Shaping a Nanobody Against Ribonuclease HIII

The nanobody covers a strand and its neighboring helices on the RNase H type-2 domain of Bacillus velezensis ribonuclease HIII, a surface mixing hydrophobic and charged side chains. All structures and binding outcomes here are computed, and none has been checked by experiment.

Target: MSVIGSDEVGTGDYFGPITVACAYADKTKLSLMKELGVKDSKDLKDPQIIEIAKLLIKTIPYSLLVLKNEKYNQMQEKGMSQGKMKALLHNQAISNLLRKMNGVKPEAILIDQFAEPGIYFKHLSGRDIVKEKTFFSTKAESIHLSVAAASIIARYSFLIEMDKLSREAGMTIPKGAGPHVDEAAAKLIINKGEGALRTFTKLHFANTQKAKRLVER

Starting nanobody: EVQLVESGGGLVQPGGSLTLSCAASGSTFSDFTMAWYRQAPGKKRELVAEITTASIPYYMDSVKGRFTISRDNAKNSVYLQMNSLRAEDTAVYYCAAFDQIIDFDDSDHWGQGTLVTVSS

Computed backbone of the complex, before any changes:
């Protein structure tokens, strides 16, 4: 079965972007993808993700979108939910990939489910929606390797962007949203000023206020 | 506002090489996916190659292995190295910059184009 798989990375991280990728795979590519090490991305460490992604981007058609922090914050400040941002990103990535495929049509499009399908499509109201043969599953990576490939590519892009942020900050920028992230954000404020948070973080997370309190005496 | 200016087009024989350059003006070059498109006489504009903000390239099958896209964010420039040129590569080549998400107020940015003619 030929499938476009789609997935996102970064929605739960205080620092860094949201990345969304989709990838196309048919029967002729499944054996090669397995040989490259494509599997559930949760079972792969960061060096493996990087190695596999570099090979995947040369092997299969894909599309990748990166929503960086400043744009994320602008959209959030205009009242846009993460759910809507994700729907827009998935739809745009899939649309871009279909255009790149020059009329080659997948038998299915499989999106790693982050919302009820009705809500996903409602978020896209008034836009050109890719809806035909589109399916959702919370276990999409186990259903088809194209979703696992998308996950790997999206995570690769996320890691690259986090590394760029660390270099810009002059310090290691952590993943996640736990207390160590609050401490890293406080250090960033001290080193670069509170205004730096706009380009490094998802400002509306509770971490912002926690970090500001850590900077105060 | 981003403005894009292409250069490097010209006349070349089949099998030859050219390097196209695109200089961007504006403060946010590093936030854009950059791309090269081309339009042959009487044909629709088509994607040639693109490169993400993470410098991850994508190539259409017609140019894969012959063309290389790159970007230099310090110089606000994107390049297309074209090798093993063929007559069917004859087109006006456009540099383009795309914001990652289409929202209601964003628009794509295009250069004016540079002509590449491949002829014996």
């Amino acid at each position: 079965m030929s499938v476009i798989g789609s997935d996102e990375v970064g929605t739960g991280d205080y620092f860094g972007p949201i990345t969304v990728a989709c990838a196309y795979a048919d029967k002729t590519k499944l054996s090669l993808m397995k040989e490259l090490g494509v599997k559930d991305s949760k079972d792969l460490k960061d060096p493996q993700i990087i190695e596999i992604a570099k090979l995947l981007i040369k092997t299969i058609p894909y599309s990748l979108l990166v929503l960086k922090n400043e744009k994320y914050n602008q959209m959030q400040e205009k009242g846009m939910s993460q759910g809507k941002m994700k729907a827009l990103l998935h739809n745009q990535a899939i649309s871009n990939l279909l255009r790149k495929m020059n009329g080659v049509k997948p038998e299915a499009i499989l999106i790693d489910q982050f919302a009820e399908p009705g809500i996903y499509f409602k978020h896209l109201s008034g836009r050109d929606i890719v809806k035909e043969k589109t399916f959702f599953s919370t276990k999409a990576e186990s259903i088809h390797l194209s979703v696992a490939a998308a996950s790997i590519i999206a995570r690769y892009s996320f890691l690259i962007e986090m590394d760029k942020l660390s270099r810009e900050a002059g310090m290691t920028i952590p993943k996640g949203a736990g207390p160590h992230v609050d401490e890293a954000a406080a250090k960033l404020i001290i080193n670069k000023g509170e205004g730096a948070l706009r380009t490094f973080t998802k400002l509306h997370f509770a971490n912002t206020q926690k970090a500001k309190r850590l900077v105060e005496r | 506002e981003v403005q894009l200016v292409e250069s490097g087009g010209g006349l070349v024989q089949p099998g030859g090489s050219l390097t196209l350059s695109c200089a961007a003006s504006g403060s946010t070059f590093s936030d854009f996916t950059m791309a090269w498109y081309r339009q042959a006489p009487g044909k629709k504009r088509e994607l040639v190659a693109e490169i993400t903000t993470a410098s991850i390239p994508y190539y259409m099958d017609s140019v894969k292995g012959r063309f290389t896209i790159s970007r230099d964010n310090a110089k606000n420039s994107v390049y297309l190295q074209m090798n093993s040129l063929r007559a069917e590569d004859t087109a006006v080549y456009y540099c383009a910059a795309f914001d990652q998400i289409i929202d209601f107020d964003d628009s794509d940015h295009w250069g004016q184009g540079t002509l590449v003619t491949v002829s014996s």

Numbering runs sequentially along each chain, without an antibody scheme. Residues belong to the nanobody unless marked as the target's. The template is the best design so far.

1. Problem: Does asparagine in place of Ala54, with aspartate for Ser55 and tyrosine for Asp106, damage binding? Only Ala54, in CDR2, has a steady contact, with target Ile160. Solution: It doesn't; predicted binding improves greatly, and this mutant becomes the template. Asn54 adds hydrogen bonds to target Ser157, Asp55 pairs with target Lys164, and Tyr106 has no steady partner. The polar contacts may explain the gain, though no mutation is isolated.

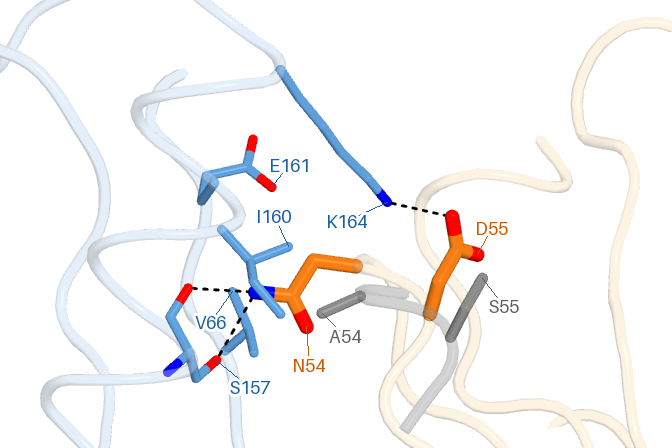
Ala54Asn and Ser55Asp near target Ser157, Ile160 and Lys164, with old side chains gray, new ones orange and target residues blue. Only one of the repeated predictions is pictured each time, with dashes for its possible hydrogen bonds; the description keeps to bonds found in a majority of the models.

2. Problem: Put asparagine in place of Gln100, a CDR3 residue without steady contacts. Which binds more tightly, mutant or template? Solution: Neither; they are predicted to be equivalent, and the template stays. Asn100 only grazes target Val66, Leu67 and Leu89, probably too lightly to matter.

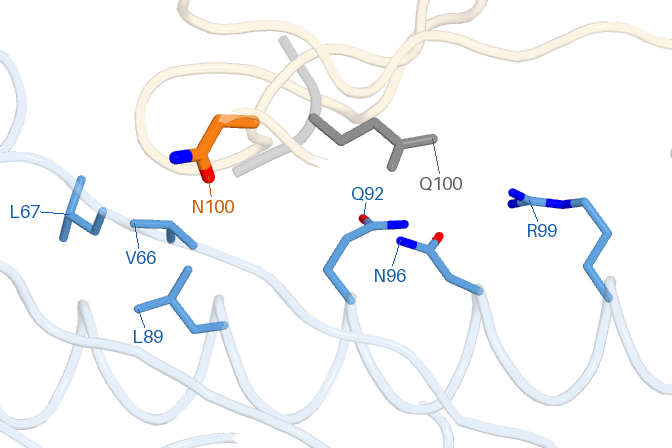
Gln100Asn near target Val66, Leu67 and Leu89.

3. Problem: Is tyrosine in place of Thr52, with asparagine for Gln100 and aspartate for Ile101, likely to be harmful? Thr52 touches target Leu64; Ile101 touches target Leu65, Val66 and Leu89. Solution: No, the prediction is neutral, and the template stands. Tyr52 adds contacts with target Tyr62 and Lys100, while Asp101 meets target Leu67 and Lys71. Gains in CDR2 may offset lost hydrophobic packing.

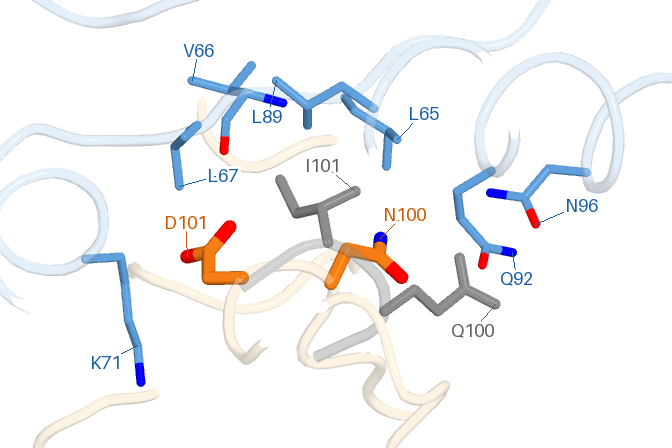
Ile101Asp and Gln100Asn near target Leu65, Leu67 and Lys71.

4. Problem: Is aspartate in place of that same Ile101, alone, harmful or helpful? Solution: Harmful, by prediction, so it is dropped. Asp101 forms a salt bridge with target Lys71, which apparently cannot repay the lost packing in this template.

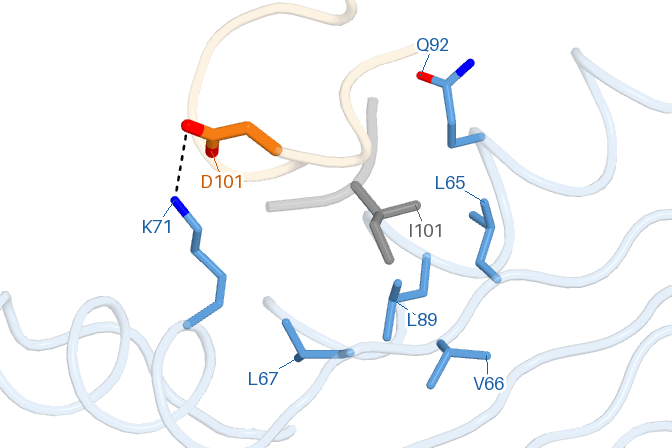
Ile101Asp near target Leu65, Lys71 and Leu89.

5. Problem: Does methionine in place of Pro57, with histidine for Ile101 and methionine for Phe104, harm or help the complex? Pro57's backbone hydrogen-bonds to target Tyr62, Ile101 occupies its hydrophobic patch, and Phe104 touches target Met80. Solution: Predicted binding suffers, and the template remains. Met57 keeps the backbone bond, His101 bonds to target Val66's backbone, and Met104 meets target Gln92. Histidine may suit the patch less well, but blame cannot be assigned.

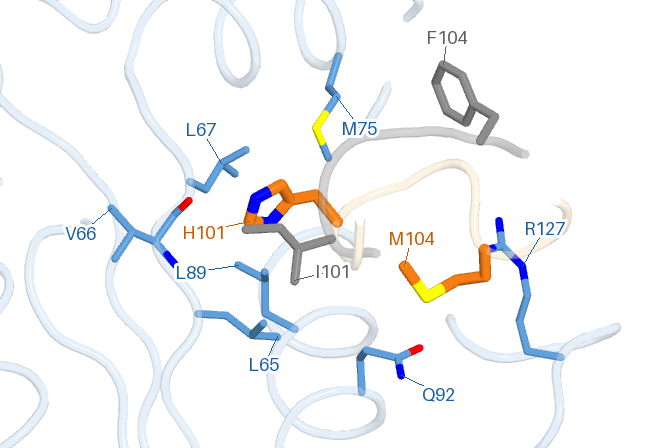
Ile101His and Phe104Met near target Val66, Leu89 and Gln92.

6. Problem: With tyrosine in place of Thr52, asparagine for Gln100 and threonine for Ser107, is binding tighter or looser? Only Thr52 has a steady partner, target Leu64. Solution: Tighter, as modeled, and all three carry forward. Tyr52 lies against target Tyr62 and Leu64 and hydrogen-bonds to target Lys100; the other two make little or no contact. Although Asp55's salt bridge disappears, the ring plausibly pays off here because, unlike in mutant 3, Ile101 remains.

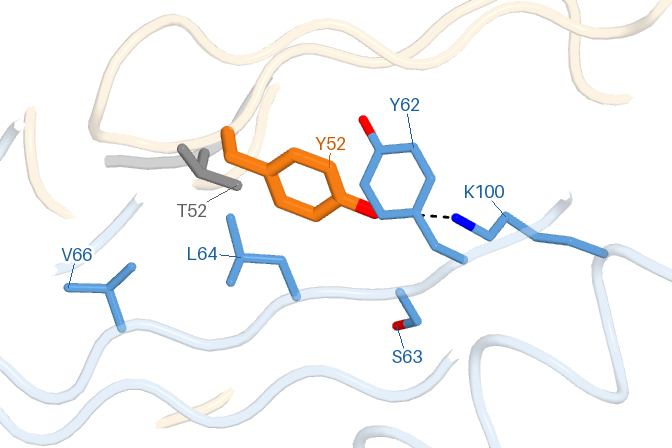
Thr52Tyr near target Tyr62, Leu64 and Lys100.

7. Problem: Does tyrosine in place of CDR1's Phe32, with isoleucine for Phe98 and glutamate for Asp108 in CDR3, damage binding? None of the old residues steadily touches the target. Solution: It doesn't; predicted binding improves, giving a new template. The replacements also lack contacts, so the effect is presumably indirect: Asn100 now hydrogen-bonds to target Asn96, and Tyr106 rests against target Arg99.

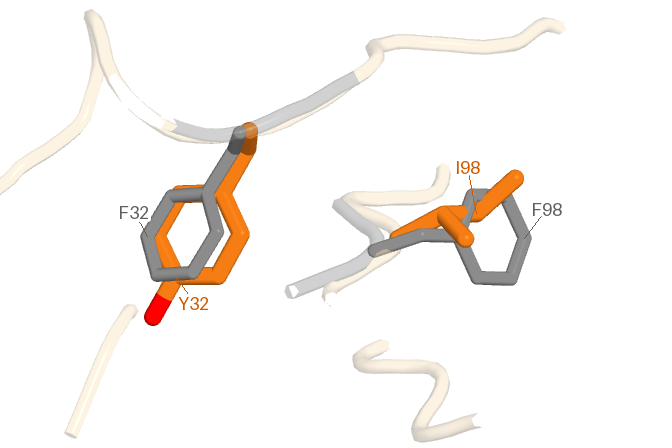
Phe32Tyr and Phe98Ile, with no target residue close enough to draw.

8. Problem: Take serine in place of Glu50, arginine for Asn100 and tyrosine for Ile102. Glu50 pairs with target Lys100, Asn100 contacts target Leu65, Gln92 and Asn96, and Ile102 grazes target Lys71. Which binds more tightly, mutant or template? Solution: The template, by a large predicted margin, so it stays. The mutant cannot be placed reliably, leaving its contacts unknown. Removing an acid and adding a base near target lysines and arginines may be unfavorable.

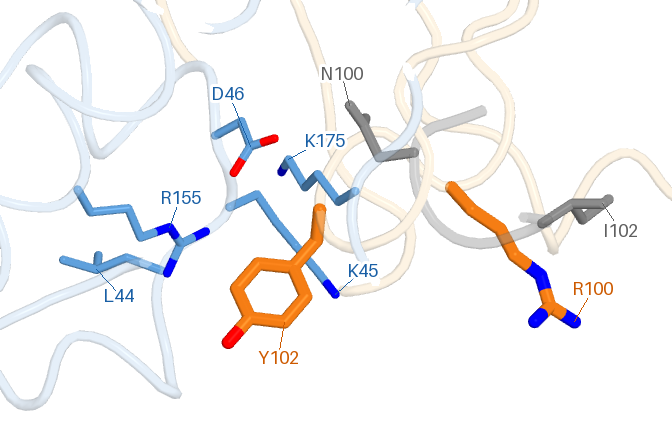
Ile102Tyr and Asn100Arg near target Lys45, Asp46 and Arg155, with the old binder laid onto the new pose.

9. Problem: Is glutamine in place of Asn100, with serines for Phe104 and Tyr106, likely to be harmful? Asn100 bonds to target Asn96, Phe104 now nestles among target Met75, Met80, Leu88 and Leu89, and Tyr106 covers target Asn96 and Arg99. Solution: Yes, slightly, by prediction; nothing is kept. Gln100 preserves the hydrogen bond, but the serines make almost no contact, suggesting a cost in packing.

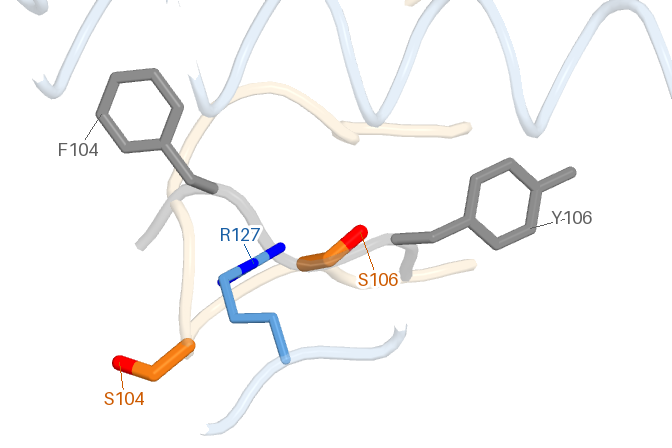
Phe104Ser and Tyr106Ser with target Arg127, the old binder overlaid on the new pose.

10. Problem: At those same contacts, is glutamine in place of Asn100, with glutamate for Phe104 and leucine for Tyr106, harmful or helpful? Solution: Neither, the model suggests, and the template stands. Gln100 bonds to target Asn96, Glu104 keeps only a backbone bond to target Arg127, and Leu106 brushes target Arg99. The contacts do not clearly explain this tolerance, though Ile102 newly reaches target Met75.

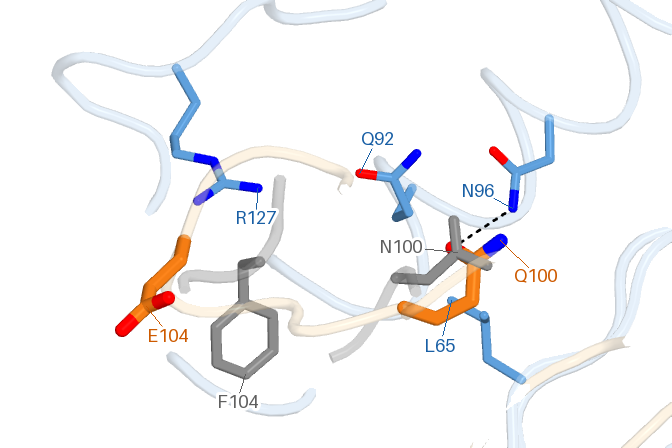
Phe104Glu and Asn100Gln near target Asn96 and Arg127, the old binder overlaid on the new pose.

11. Problem: Does tryptophan in place of Tyr58, with tyrosine for Phe104 and glutamine for Tyr106, harm or help the complex? Tyr58 touches target Pro61, Tyr62 and Lys100; the other rings sit as before. Solution: It harms the modeled complex and is discarded. Trp58 misses target Pro61, Tyr104 leaves the hydrophobic cluster for target Arg127, and Gln106 bonds to target Gln92. Lost packing may be responsible.

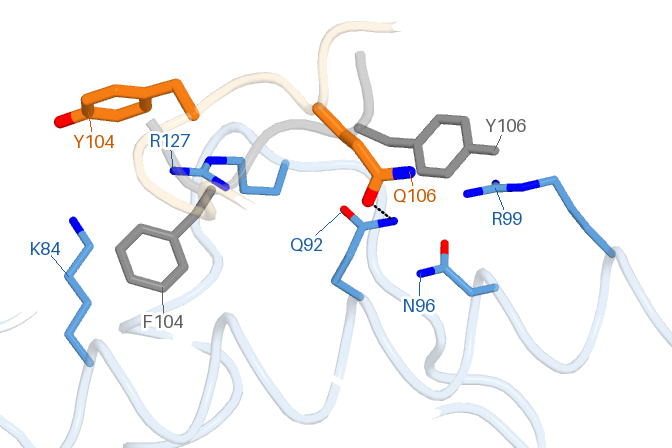
Phe104Tyr and Tyr106Gln near target Gln92 and Arg127, the old binder overlaid on the new pose.

12. Problem: With glutamine in place of Asn100, glycine for Asp105 and serine for Tyr106, is binding tighter or looser? Asp105 pairs with target Arg127; the others both touch target Asn96. Solution: Neither; predicted affinity roughly matches the template, which stays. Gln100 retains the hydrogen bond, while Gly105 and Ser106 lack steady partners, so the lost contacts seem dispensable here.

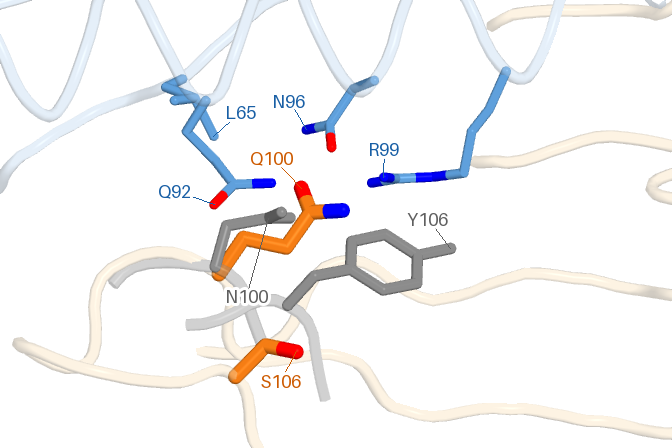
Asn100Gln and Tyr106Ser near target Leu65, Asn96 and Arg99.

13. Problem: Does aspartate in place of Ile101, with serine for Phe104, damage binding? Ile101 now touches target Lys71, and Phe104 fills the hydrophobic cluster. Solution: It doesn't; predicted binding improves slightly, and both are kept. Asp101 forms a salt bridge with target Lys71, Ser104 grazes target Arg127, and Ile102 gains target Leu67, Met75 and Met85. Unlike in mutant 4, Ile101 has already left its original patch, so aspartate probably sacrifices less.

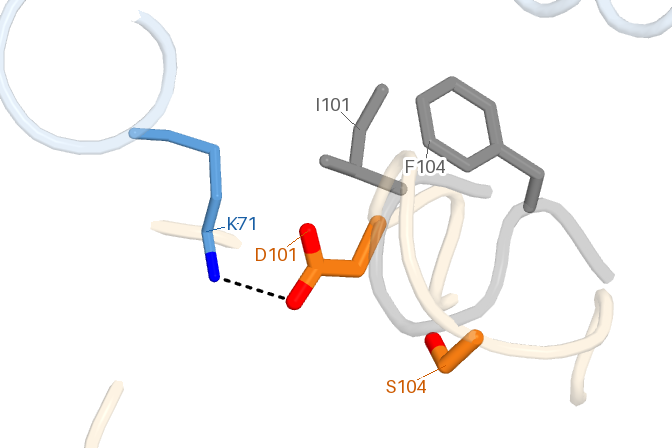
Phe104Ser and Ile101Asp with target Lys71, the old binder overlaid on the new pose.

14. Problem: Put glycine in place of Asp105, now without a steady partner. Which binds more tightly, mutant or template? Solution: The mutant, by a slight predicted margin, and it is kept. Gly105 only brushes the target, but Asp103 trades target Lys71 for Lys78 and regains a backbone bond to target Arg127. Glycine's flexibility may let the loop settle.

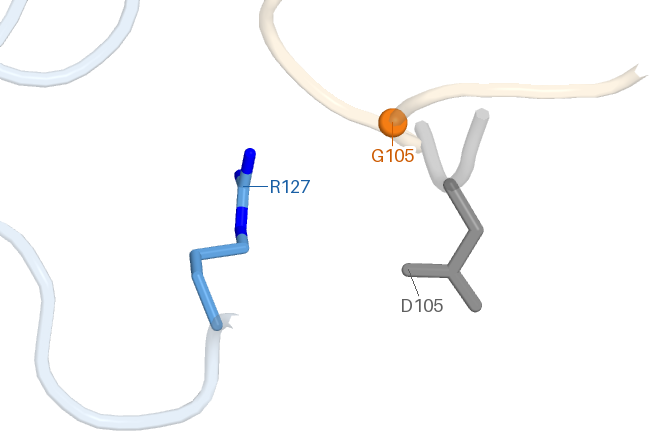
Asp105Gly near target Arg127.

Mutant 14 is the best overall, carrying the mutations of mutants 1, 6, 7, 13 and 14. It is predicted to bind far better than the start, with a confidently modeled interface.

Final nanobody: EVQLVESGGGLVQPGGSLTLSCAASGSTFSDYTMAWYRQAPGKKRELVAEIYTNDIPYYMDSVKGRFTISRDNAKNSVYLQMNSLRAEDTAVYYCAAIDNDIDSGYTEHWGQGTLVTVSS

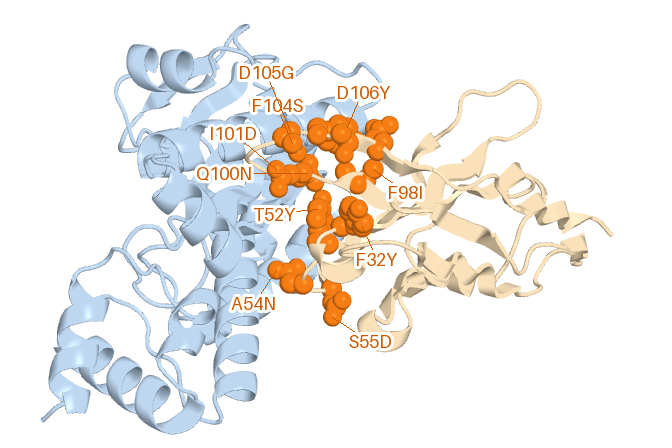
The final complex, target pale blue and nanobody pale orange, with side chains that differ from the start as orange spheres.

What, then, does this target want? In CDR2, the predictions favor an acid at 50 facing target Lys100, tyrosines at 52 and 58 along the strand, an amide at 54 for target Ser157 and Glu161, and a hydrophobic residue at 56. In CDR3, they favor an amide at 100 for target Asn96, isoleucine at 102 in the methionine and leucine cluster, and acids at 101 and 103 facing target lysines. Glycine at 105 helps slightly, while Tyr106 covers target Arg99 but appears replaceable. They discourage an acid at 101 while that position still provides hydrophobic packing and, most strongly, the combination of Ser50, Arg100 and Tyr102.